# Side-chain swaps in a nanobody against an aldolase

The target was 2-dehydro-3-deoxyphosphogluconate aldolase from Atopobiaceae.

Target sequence: MAATEEDPKKALGLRLAHVGINGGTPENAEKITKQLGTLLGLGTTELAPSYFVDTYIEIMKGAGRGEKGHIGFHVDDIDAAQKWFEDRGFEFNEESRAKFPDGSTHLIYFKDEIGGFSIHLTVDE

Starting nanobody, numbered sequentially along the chain: EVQLVESGGGLVQAGGSLRLSCVASGIISSLSLAAWYRQPPGNERDWVATIVNSRTSYADSVKGRFTVSRDNAKNTLYLQMNSLEPEDTATYYCWDYRRKIWGQGTLVTVSS

Modelled complex:
């Protein structure tokens, strides 16, 4: 695939942040989380809706966004990145926008799923 | 497994200064997306300051008096509080946006 004139890895800081898995039930989510934590030798954290393996993988206790799960991509500045994607014809789900207390954006989902995954941008590392 | 531990609270006279610390413990140790909140006695938890990568932001009530900073080598978030007022009396909490965890809090009491 040929790079665009403007490389988004440089222009936006685009890189993978984390992957979300739909556990379907709390019991299955816990099972998946333990398997991944053991496999990778990483710590896990439980939140109300989900588990995390380190910061890499979120396992939803029920159905999450996206048929198969979700994929988060880091960008340095979400407002600038959103404009970059919108200029190229892509749309965002504005109701999904999460903000910091100062009103700046923490994350936002694209409007459409790809391959069964919901896709979002985030400032998470 | 990952825990946030605040320290540095105490009793101080109005006009004084305190420096709070929040140390992240555990296997992972980046506080790149973190915040300070405070809970005045009998009230809800209020936002104080946020650090997102290199960008800082502050609630209006603390601008110019408080400074948030981070030491990545020590996995520590700081809150430098200057020109303290009795209204700053609260339990101060550290928040990690990535891991969605709170610290246990450190009490700051500002006497008139």
């Amino acid at each position: 695939m040929a790079a665009t004139e403007e490389d988004p890895k440089k222009a936006l800081g685009l890189r993978l942040a984390h992957v979300g898995i739909n556990g379907g039930t709390p019991e299955n989510a816990e099972k998946i989380t333990k398997q991944l934590g053991t496999l990778l030798g990483l710590g896990t954290t439980e939140l109300a809706p989900s588990y995390f393996v380190d910061t890499y993988i979120e396992i939803m206790k029920g159905a999450g966004r996206g048929e198969k799960g979700h994929i988060g991509f880091h960008v340095d500045d979400i407002d600038a990145a959103q404009k970059w994607f919108e200029d190229r014809g892509f749309e965002f789900n504005e109701e999904s926008r999460a903000k910091f207390p100062d009103g700046s954006t923490h994350l936002i989902y694209f409007k459409d799923e790809i391959g069964g995954f919901s896709i979002h941008l985030t400032v998470d590392e | 497994e990952v825990q946030l531990v605040e320290s540095g609270g105490g009793l101080v006279q109005a006009g004084g200064s305190l420096r709070l610390s929040c140390v992240a413990s555990g296997i992972i140790s980046s506080l790149s997306l973190a915040a300070w909140y405070r809970q005045p006695p009998g009230n809800e938890r209020d936002w104080v300051a946020t650090i997102v990568n290199s960008r800082t932001s502050y609630a209006d009530s603390v601008k110019g008096r408080f400074t948030v900073s981070r030491d990545n080598a020590k996995n520590t978030l700081y809150l430098q509080m200057n020109s303290l007022e009795p209204e700053d009396t609260a339990t101060y909490y550290c928040w990690d946006y990535r891991r969605k965890i709170w610290g246990q809090g450190t009490l700051v009491t500002v006497s008139s």

All structures and outcomes described here were computed, and none was measured.

## Trial 1: L33R+T50I

The predicted grip of the L33R+T50I variant on the target neither tightened nor loosened. In CDR1, Leu33 had rested against the target's Phe100, His106, Val123 and Asp124. Arginine kept these neighbours, hydrogen-bonding to His106 and forming a salt bridge with Asp124. In CDR2, Ile50 lay along the target's Phe100–Asp102 loop, which threonine had only grazed. However, binder Arg98 lost target Asp124 and binder Lys100 lost target Leu47, perhaps cancelling the gains. The starting design remained the running best.

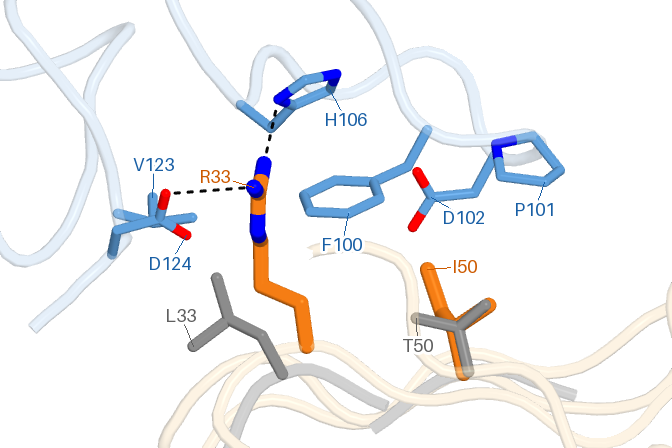
L33R+T50I beside target Phe100, His106 and Asp124, with old side chains in gray, new ones in orange and target residues in blue. Only one of the repeated predictions is pictured each time, with dashes for its possible hydrogen bonds; the discussion ignores those that don't recur across predictions.

## Trial 2: R55N+K100W

With R55N+K100W, predicted binding weakened. Arg55 in CDR2 had formed a salt bridge with target Asp102 and a hydrogen bond to Ser104, while Lys100 in CDR3 had leaned on target Leu47. The variant could not be placed reliably. Short, neutral asparagine cannot form that salt bridge, although the bulky tryptophan may also have interfered.

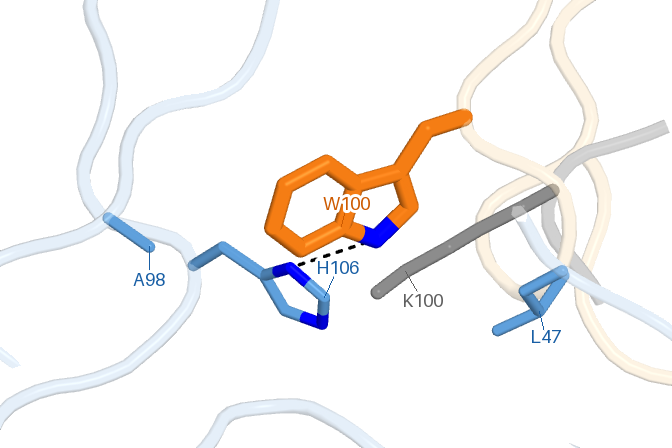
K100W with target Leu47, Ala98 and His106.

## Trial 3: S32N+Y97F

Once S32N+Y97F was engineered into the binder, the target was predicted to find it a tighter partner. Asn32 in CDR1 settled against target Glu125, which serine had scarcely reached. In CDR3, Phe97 retained tyrosine's contact with target Phe100 and added Pro101, suggesting that a ring without a hydroxyl suited this nonpolar spot. Binder Lys100 slipped off target Leu47. Either swap could have supplied the gain, and both entered the running best.

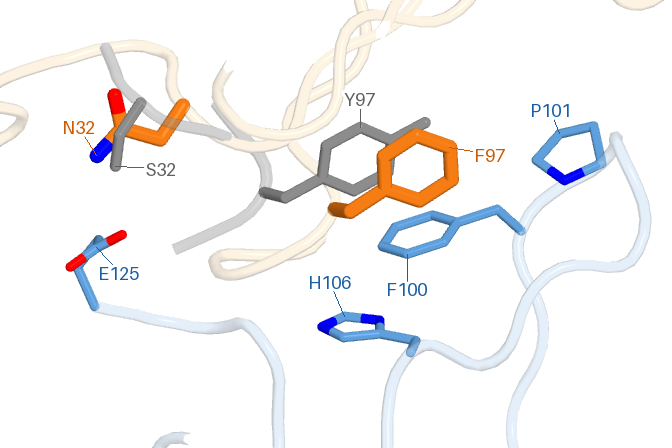
S32N+Y97F with target Phe100, Pro101, His106 and Glu125.

## Trial 4: L33M+F97L

The modelled grip of the L33M+F97L variant loosened. At binder position 33, methionine exchanged target Val123 for Phe100 while keeping Asp124. Binder Leu97 still met target Phe100 and Pro101, and framework Tyr37 also reached that proline. These contacts did not readily explain the decline, though leucine may have fitted less well than a flat ring.

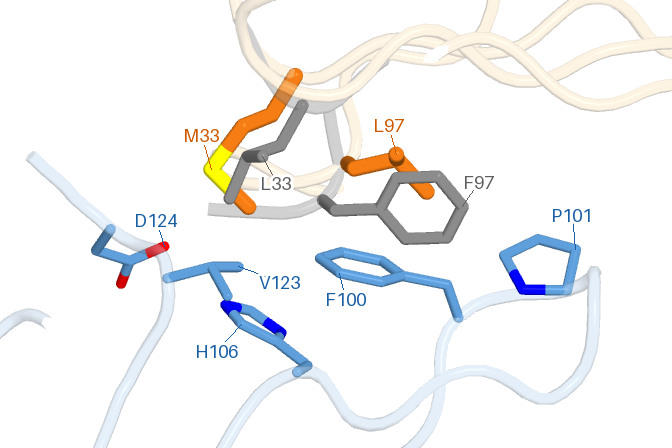
L33M+F97L among target Phe100, Pro101, Val123 and Asp124.

## Trial 5: I27D+F97Y

With I27D+F97Y, computed binding weakened. Ile27 in CDR1 had lacked a consistent partner, and aspartate merely brushed target Gly43, Thr44 and Thr45. Restoring the binder's Tyr97 preserved contact with target Phe100 but forfeited Pro101. This mirrored trial 3, although a cost from the new negative charge could not be excluded.

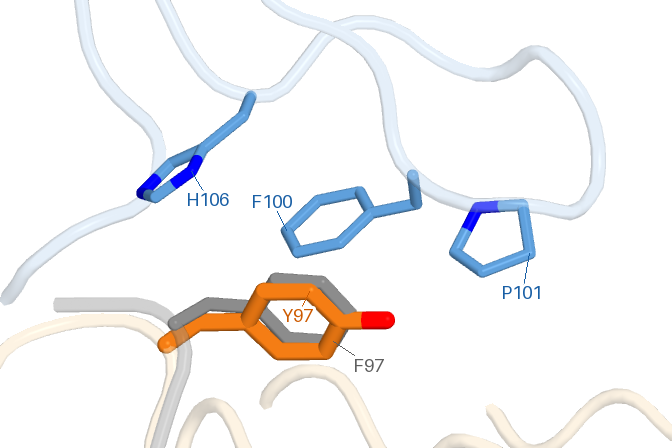
F97Y beside target Phe100, Pro101 and His106.

## Trial 6: R98E+R99M

Engineering in R98E+R99M gave the target a much looser predicted partner. In CDR3, Arg98 had lain against target Thr55 and hydrogen-bonded to its backbone, while Arg99 had skimmed target Leu47. No dependable binding arrangement emerged. A glutamate side chain cannot donate that hydrogen bond, and its charge was plausibly unwelcome near the target's acidic Asp124 and Glu125. Methionine's share remained unknown.

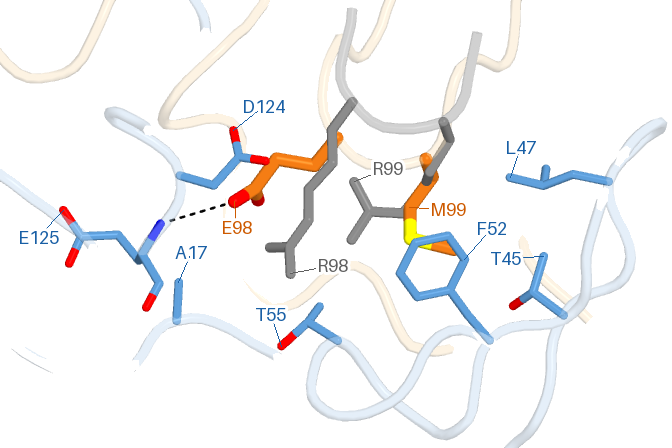
R98E+R99M with target Leu47, Thr55, Asp124 and Glu125.

## Trial 7: R99L

The predicted grip of the R99L variant tightened. Binder Leu99 nestled against target Leu47, where arginine had made only glancing contact. Binder Ile28 also gained target Thr45 and Phe52, while binder Arg98 stopped resting on target Thr55. As a lone swap, R99L suggested that this strand surface preferred hydrocarbon to a charged group. It joined the running best.

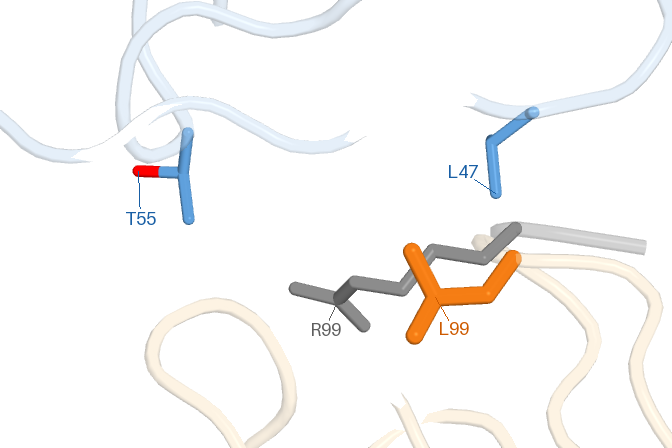
R99L with target Leu47 and Thr55.

## Trial 8: L33I+L99Y

With L33I+L99Y, modelled binding improved. Binder Ile33 kept target Val123 and traded Asp124 for Phe100, a more natural neighbour for a hydrocarbon. Binder Tyr99 extended beyond target Leu47 to Phe52, probably because its ring offered a broader face than leucine.

Nearby, binder Ile27 left target Gly43 and took over from its neighbour Ile28 on target Thr45 and Phe52, while binder Ile101 reached target Leu47. The swaps' contributions were inseparable, and both passed into the running best.

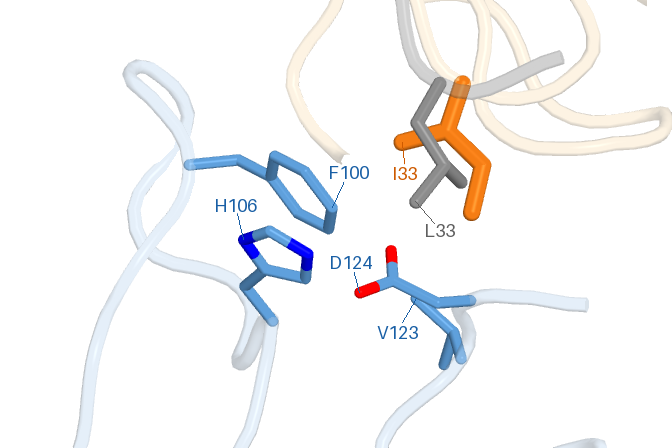
L33I among target Phe100, His106, Val123 and Asp124.

## Trial 9: I27Y

With I27Y built in, the binder was expected to be a far looser partner. Its Ile27 had covered target Thr45 and Phe52, whereas tyrosine lay against Gly43 and Asp54. Binder Ile101 and Arg98 also parted from target Leu47 and Asp124, respectively, and new contacts elsewhere did not compensate. The larger ring apparently could not occupy isoleucine's place on the strands.

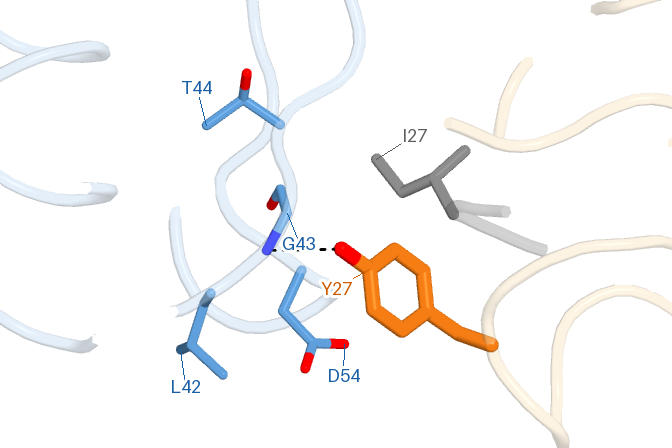
I27Y near target Gly43 and Asp54, with the old binder laid onto the new pose.

## Trial 10: R55S+F97M

The computed grip of the R55S+F97M variant loosened sharply. Binder Arg55 had held target Asp102 and Ser104, and binder Phe97 had covered Phe100 and Pro101 in the same target loop. The variant's position was too uncertain to assign contacts. Removing charge pairing and aromatic packing together may have left that loop poorly held.

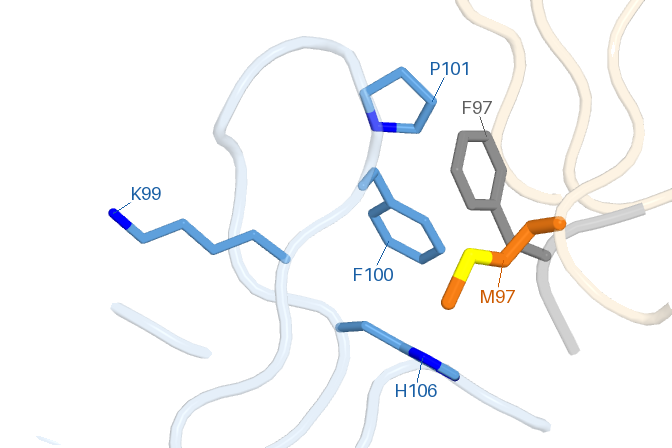
F97M with target Lys99, Phe100, Pro101 and His106.

## Trial 11: I27Q+F97H

With I27Q+F97H, predicted binding weakened greatly. Binder Gln27 hydrogen-bonded to target Thr45 in place of isoleucine's packing against Thr45 and Phe52. Binder His97 kept target Phe100 and hydrogen-bonded to His106 and Asp124, but lost Pro101. Meanwhile, binder Tyr99 left target Leu47 and Phe52 for Thr45. Interface hydrogen bonds replace bonds to water, so their net benefit was probably too small to repay the lost nonpolar packing.

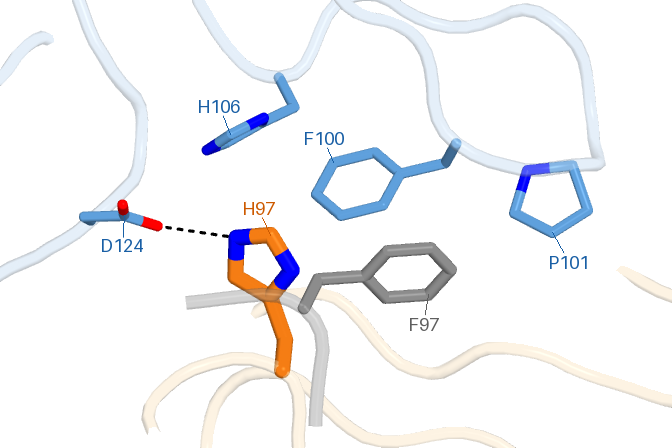
F97H among target Phe100, Pro101, His106 and Asp124.

## Trial 12: S54G+Y99R

Introducing S54G+Y99R made the binder a much looser partner in the model. Neither serine nor glycine at CDR2 position 54 engaged the target consistently. Binder Arg99 retained target Leu47 but lost Phe52, and the binder's Ile27 and Ile101 came off the strands as well. Gains around target Val123 and Asp124 were insufficient. Disruption of the hydrophobic cluster seemed a likely cause, although glycine's flexibility may have contributed.

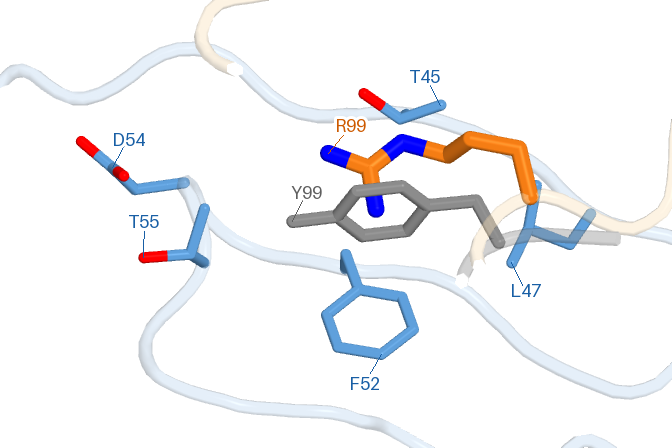
Y99R with target Thr45, Leu47 and Phe52.

## Trial 13: V52Y+F97L

The predicted grip of the V52Y+F97L variant loosened markedly. Val52 in CDR2 and Phe97 in CDR3 had shared the target's Phe100, with Phe97 also meeting target Pro101. The variant yielded no trustworthy placement. Tyrosine may have crowded a space suited to valine, while leucine removed a ring, as in trial 4.

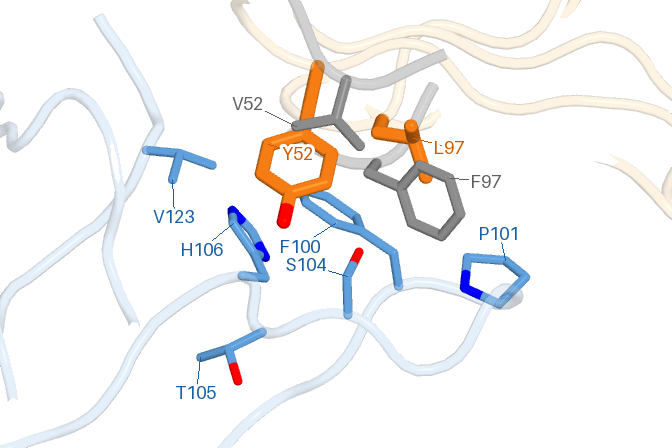
V52Y+F97L around target Phe100, Pro101, His106 and Val123.

## Trial 14: V52T+R55K

With V52T+R55K, computed binding fell steeply. Binder Thr52 still touched target Phe100, and binder Lys55 reproduced arginine's salt bridge to target Asp102 and hydrogen bond to Ser104. The local contacts therefore left the result unexplained. Farther away, despite some gains, binder Ile27 lost target Phe52 and binder Ile101 lost target Leu47. Even conservative swaps could apparently disturb packing across the interface.

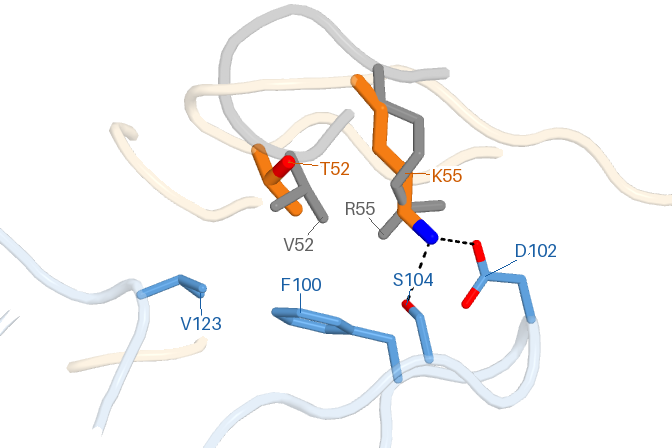
V52T+R55K with target Phe100, Asp102, Ser104 and Val123.

## Trial 15: N53E+S57K

After N53E+S57K was introduced, the target was predicted to find the binder a far looser partner. In CDR2, Asn53 had grazed target Val123 and Glu125, while Ser57 had hydrogen-bonded to target Asp102. The new complex was too uncertain to interpret. Glutamate may have been repelled by target Glu125, and lysine, despite its complementary charge, may have been too long for serine's place.

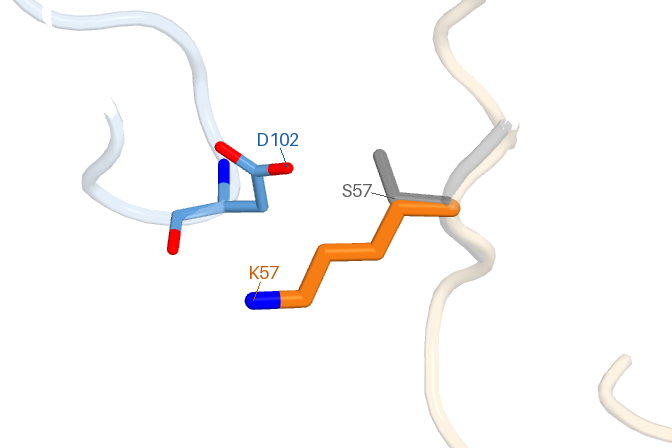
S57K beside target Asp102, with the variant laid onto the earlier design's pose.

## Trial 16: F97K

The modelled grip of the F97K variant loosened greatly. The binder lost the ring that had lain against target Phe100 and Pro101, and no reliable arrangement was found. This swap isolated position 97 and suggested that a flexible, charged chain was a poor substitute on that nonpolar surface.

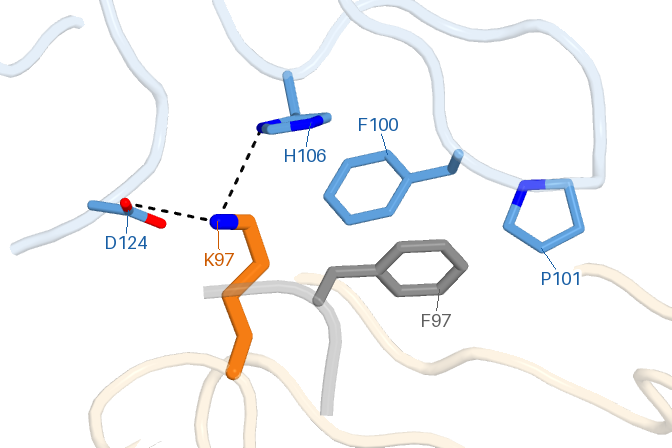
F97K with target Phe100, Pro101, His106 and Asp124.

## Trial 17: T50S+N53Y

With T50S+N53Y, predicted binding improved. Binder Ser50, like threonine before it, hardly reached target Pro101. Binder Tyr53 turned asparagine's faint contacts into packing against target Val123 and Glu125, and hydrogen-bonded to the Val123 backbone. Binder Arg98 also settled against target Glu125. The contacts pointed to tyrosine's greater reach, although neither swap was tested alone. Both entered the running best.

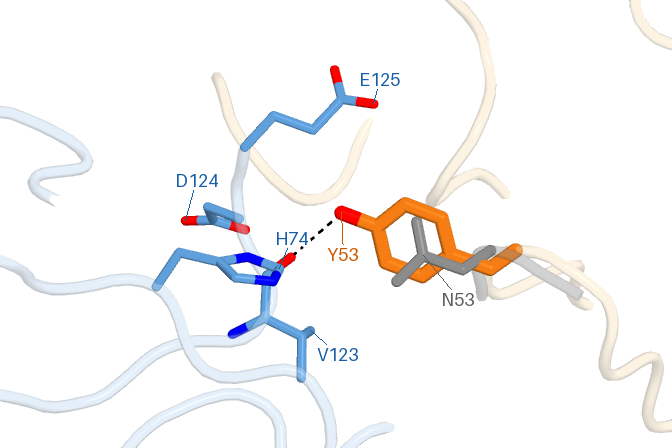
N53Y with target His74, Val123, Asp124 and Glu125.

## Trial 18: S50K+Y99S

Building in S50K+Y99S produced a much looser predicted partner. Binder Lys50 reached target Phe100 and hydrogen-bonded to Ser104, where serine had only skirted Pro101. Binder Ser99 gave up tyrosine's hold on target Leu47 and Phe52. The binder shifted, and its Ile27 left target Phe52, its Tyr53 lost the backbone hydrogen bond, and its Arg55 lost the salt bridge. Added bulk at one site and missing bulk at the other could both have been responsible.

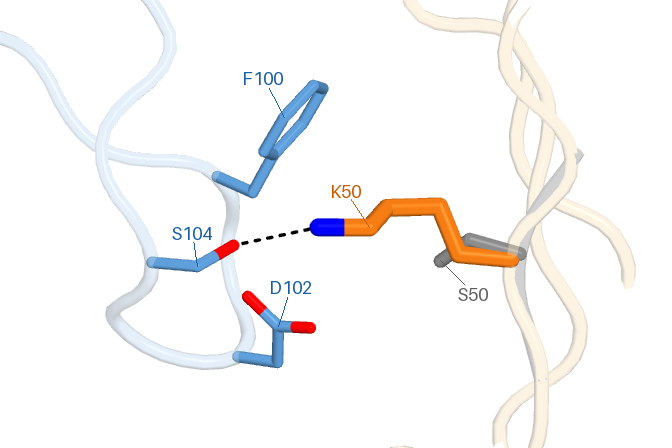
S50K near target Phe100, Asp102 and Ser104, with the old binder laid onto the new pose.

## The resulting design

The overall best came from trial 17 and carried S32N+L33I+T50S+N53Y+Y97F+R99Y. It was predicted to bind far better than the starting nanobody, through a confidently modelled interface.

Final sequence: EVQLVESGGGLVQAGGSLRLSCVASGIISSLNIAAWYRQPPGNERDWVASIVYSRTSYADSVKGRFTVSRDNAKNTLYLQMNSLEPEDTATYYCWDFRYKIWGQGTLVTVSS

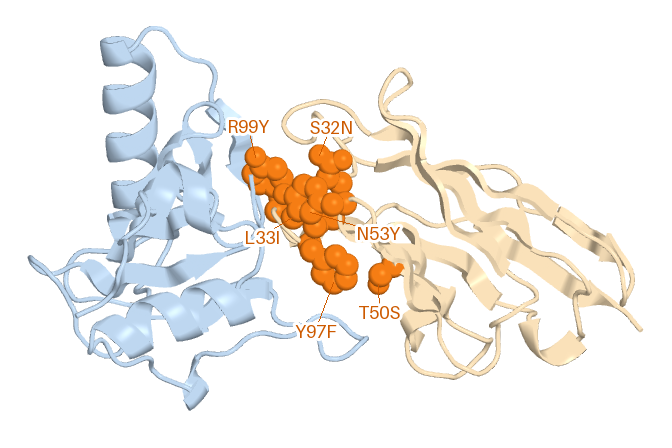
The final complex, with the target in pale blue, the binder in pale orange and side chains that differ from the start as orange spheres.

## What the target wanted from a binder

On the target's Thr45, Leu47 and Phe52, the predictions favored a hydrophobic cluster of binder Ile27, Tyr99 and Ile101. Leucine outperformed arginine at binder position 99, and tyrosine covered more of the patch, whereas tyrosine at 27 was costly.

At the target's Phe100–Ser104 loop, they favored a nonpolar ring at binder position 97, supported by compact Ile33 and Val52 and framework Trp47. The loop's polar end was met by binder Arg55 and small Ser57. At the target's terminal Val123–Glu125, the preferred design combined packing with hydrogen bonding through binder Asn32, Tyr53 and Arg98.

The predictions argued against lysine at binder position 97. Less certainly, because the swaps came in pairs, they also disfavored acids at 53 and 98, lysine at 50 and 57, serine at 99, and replacement of Val52 or Arg55. New polar contacts did not improve predicted binding when packing on the target's Leu47 or Phe52 was lost in exchange.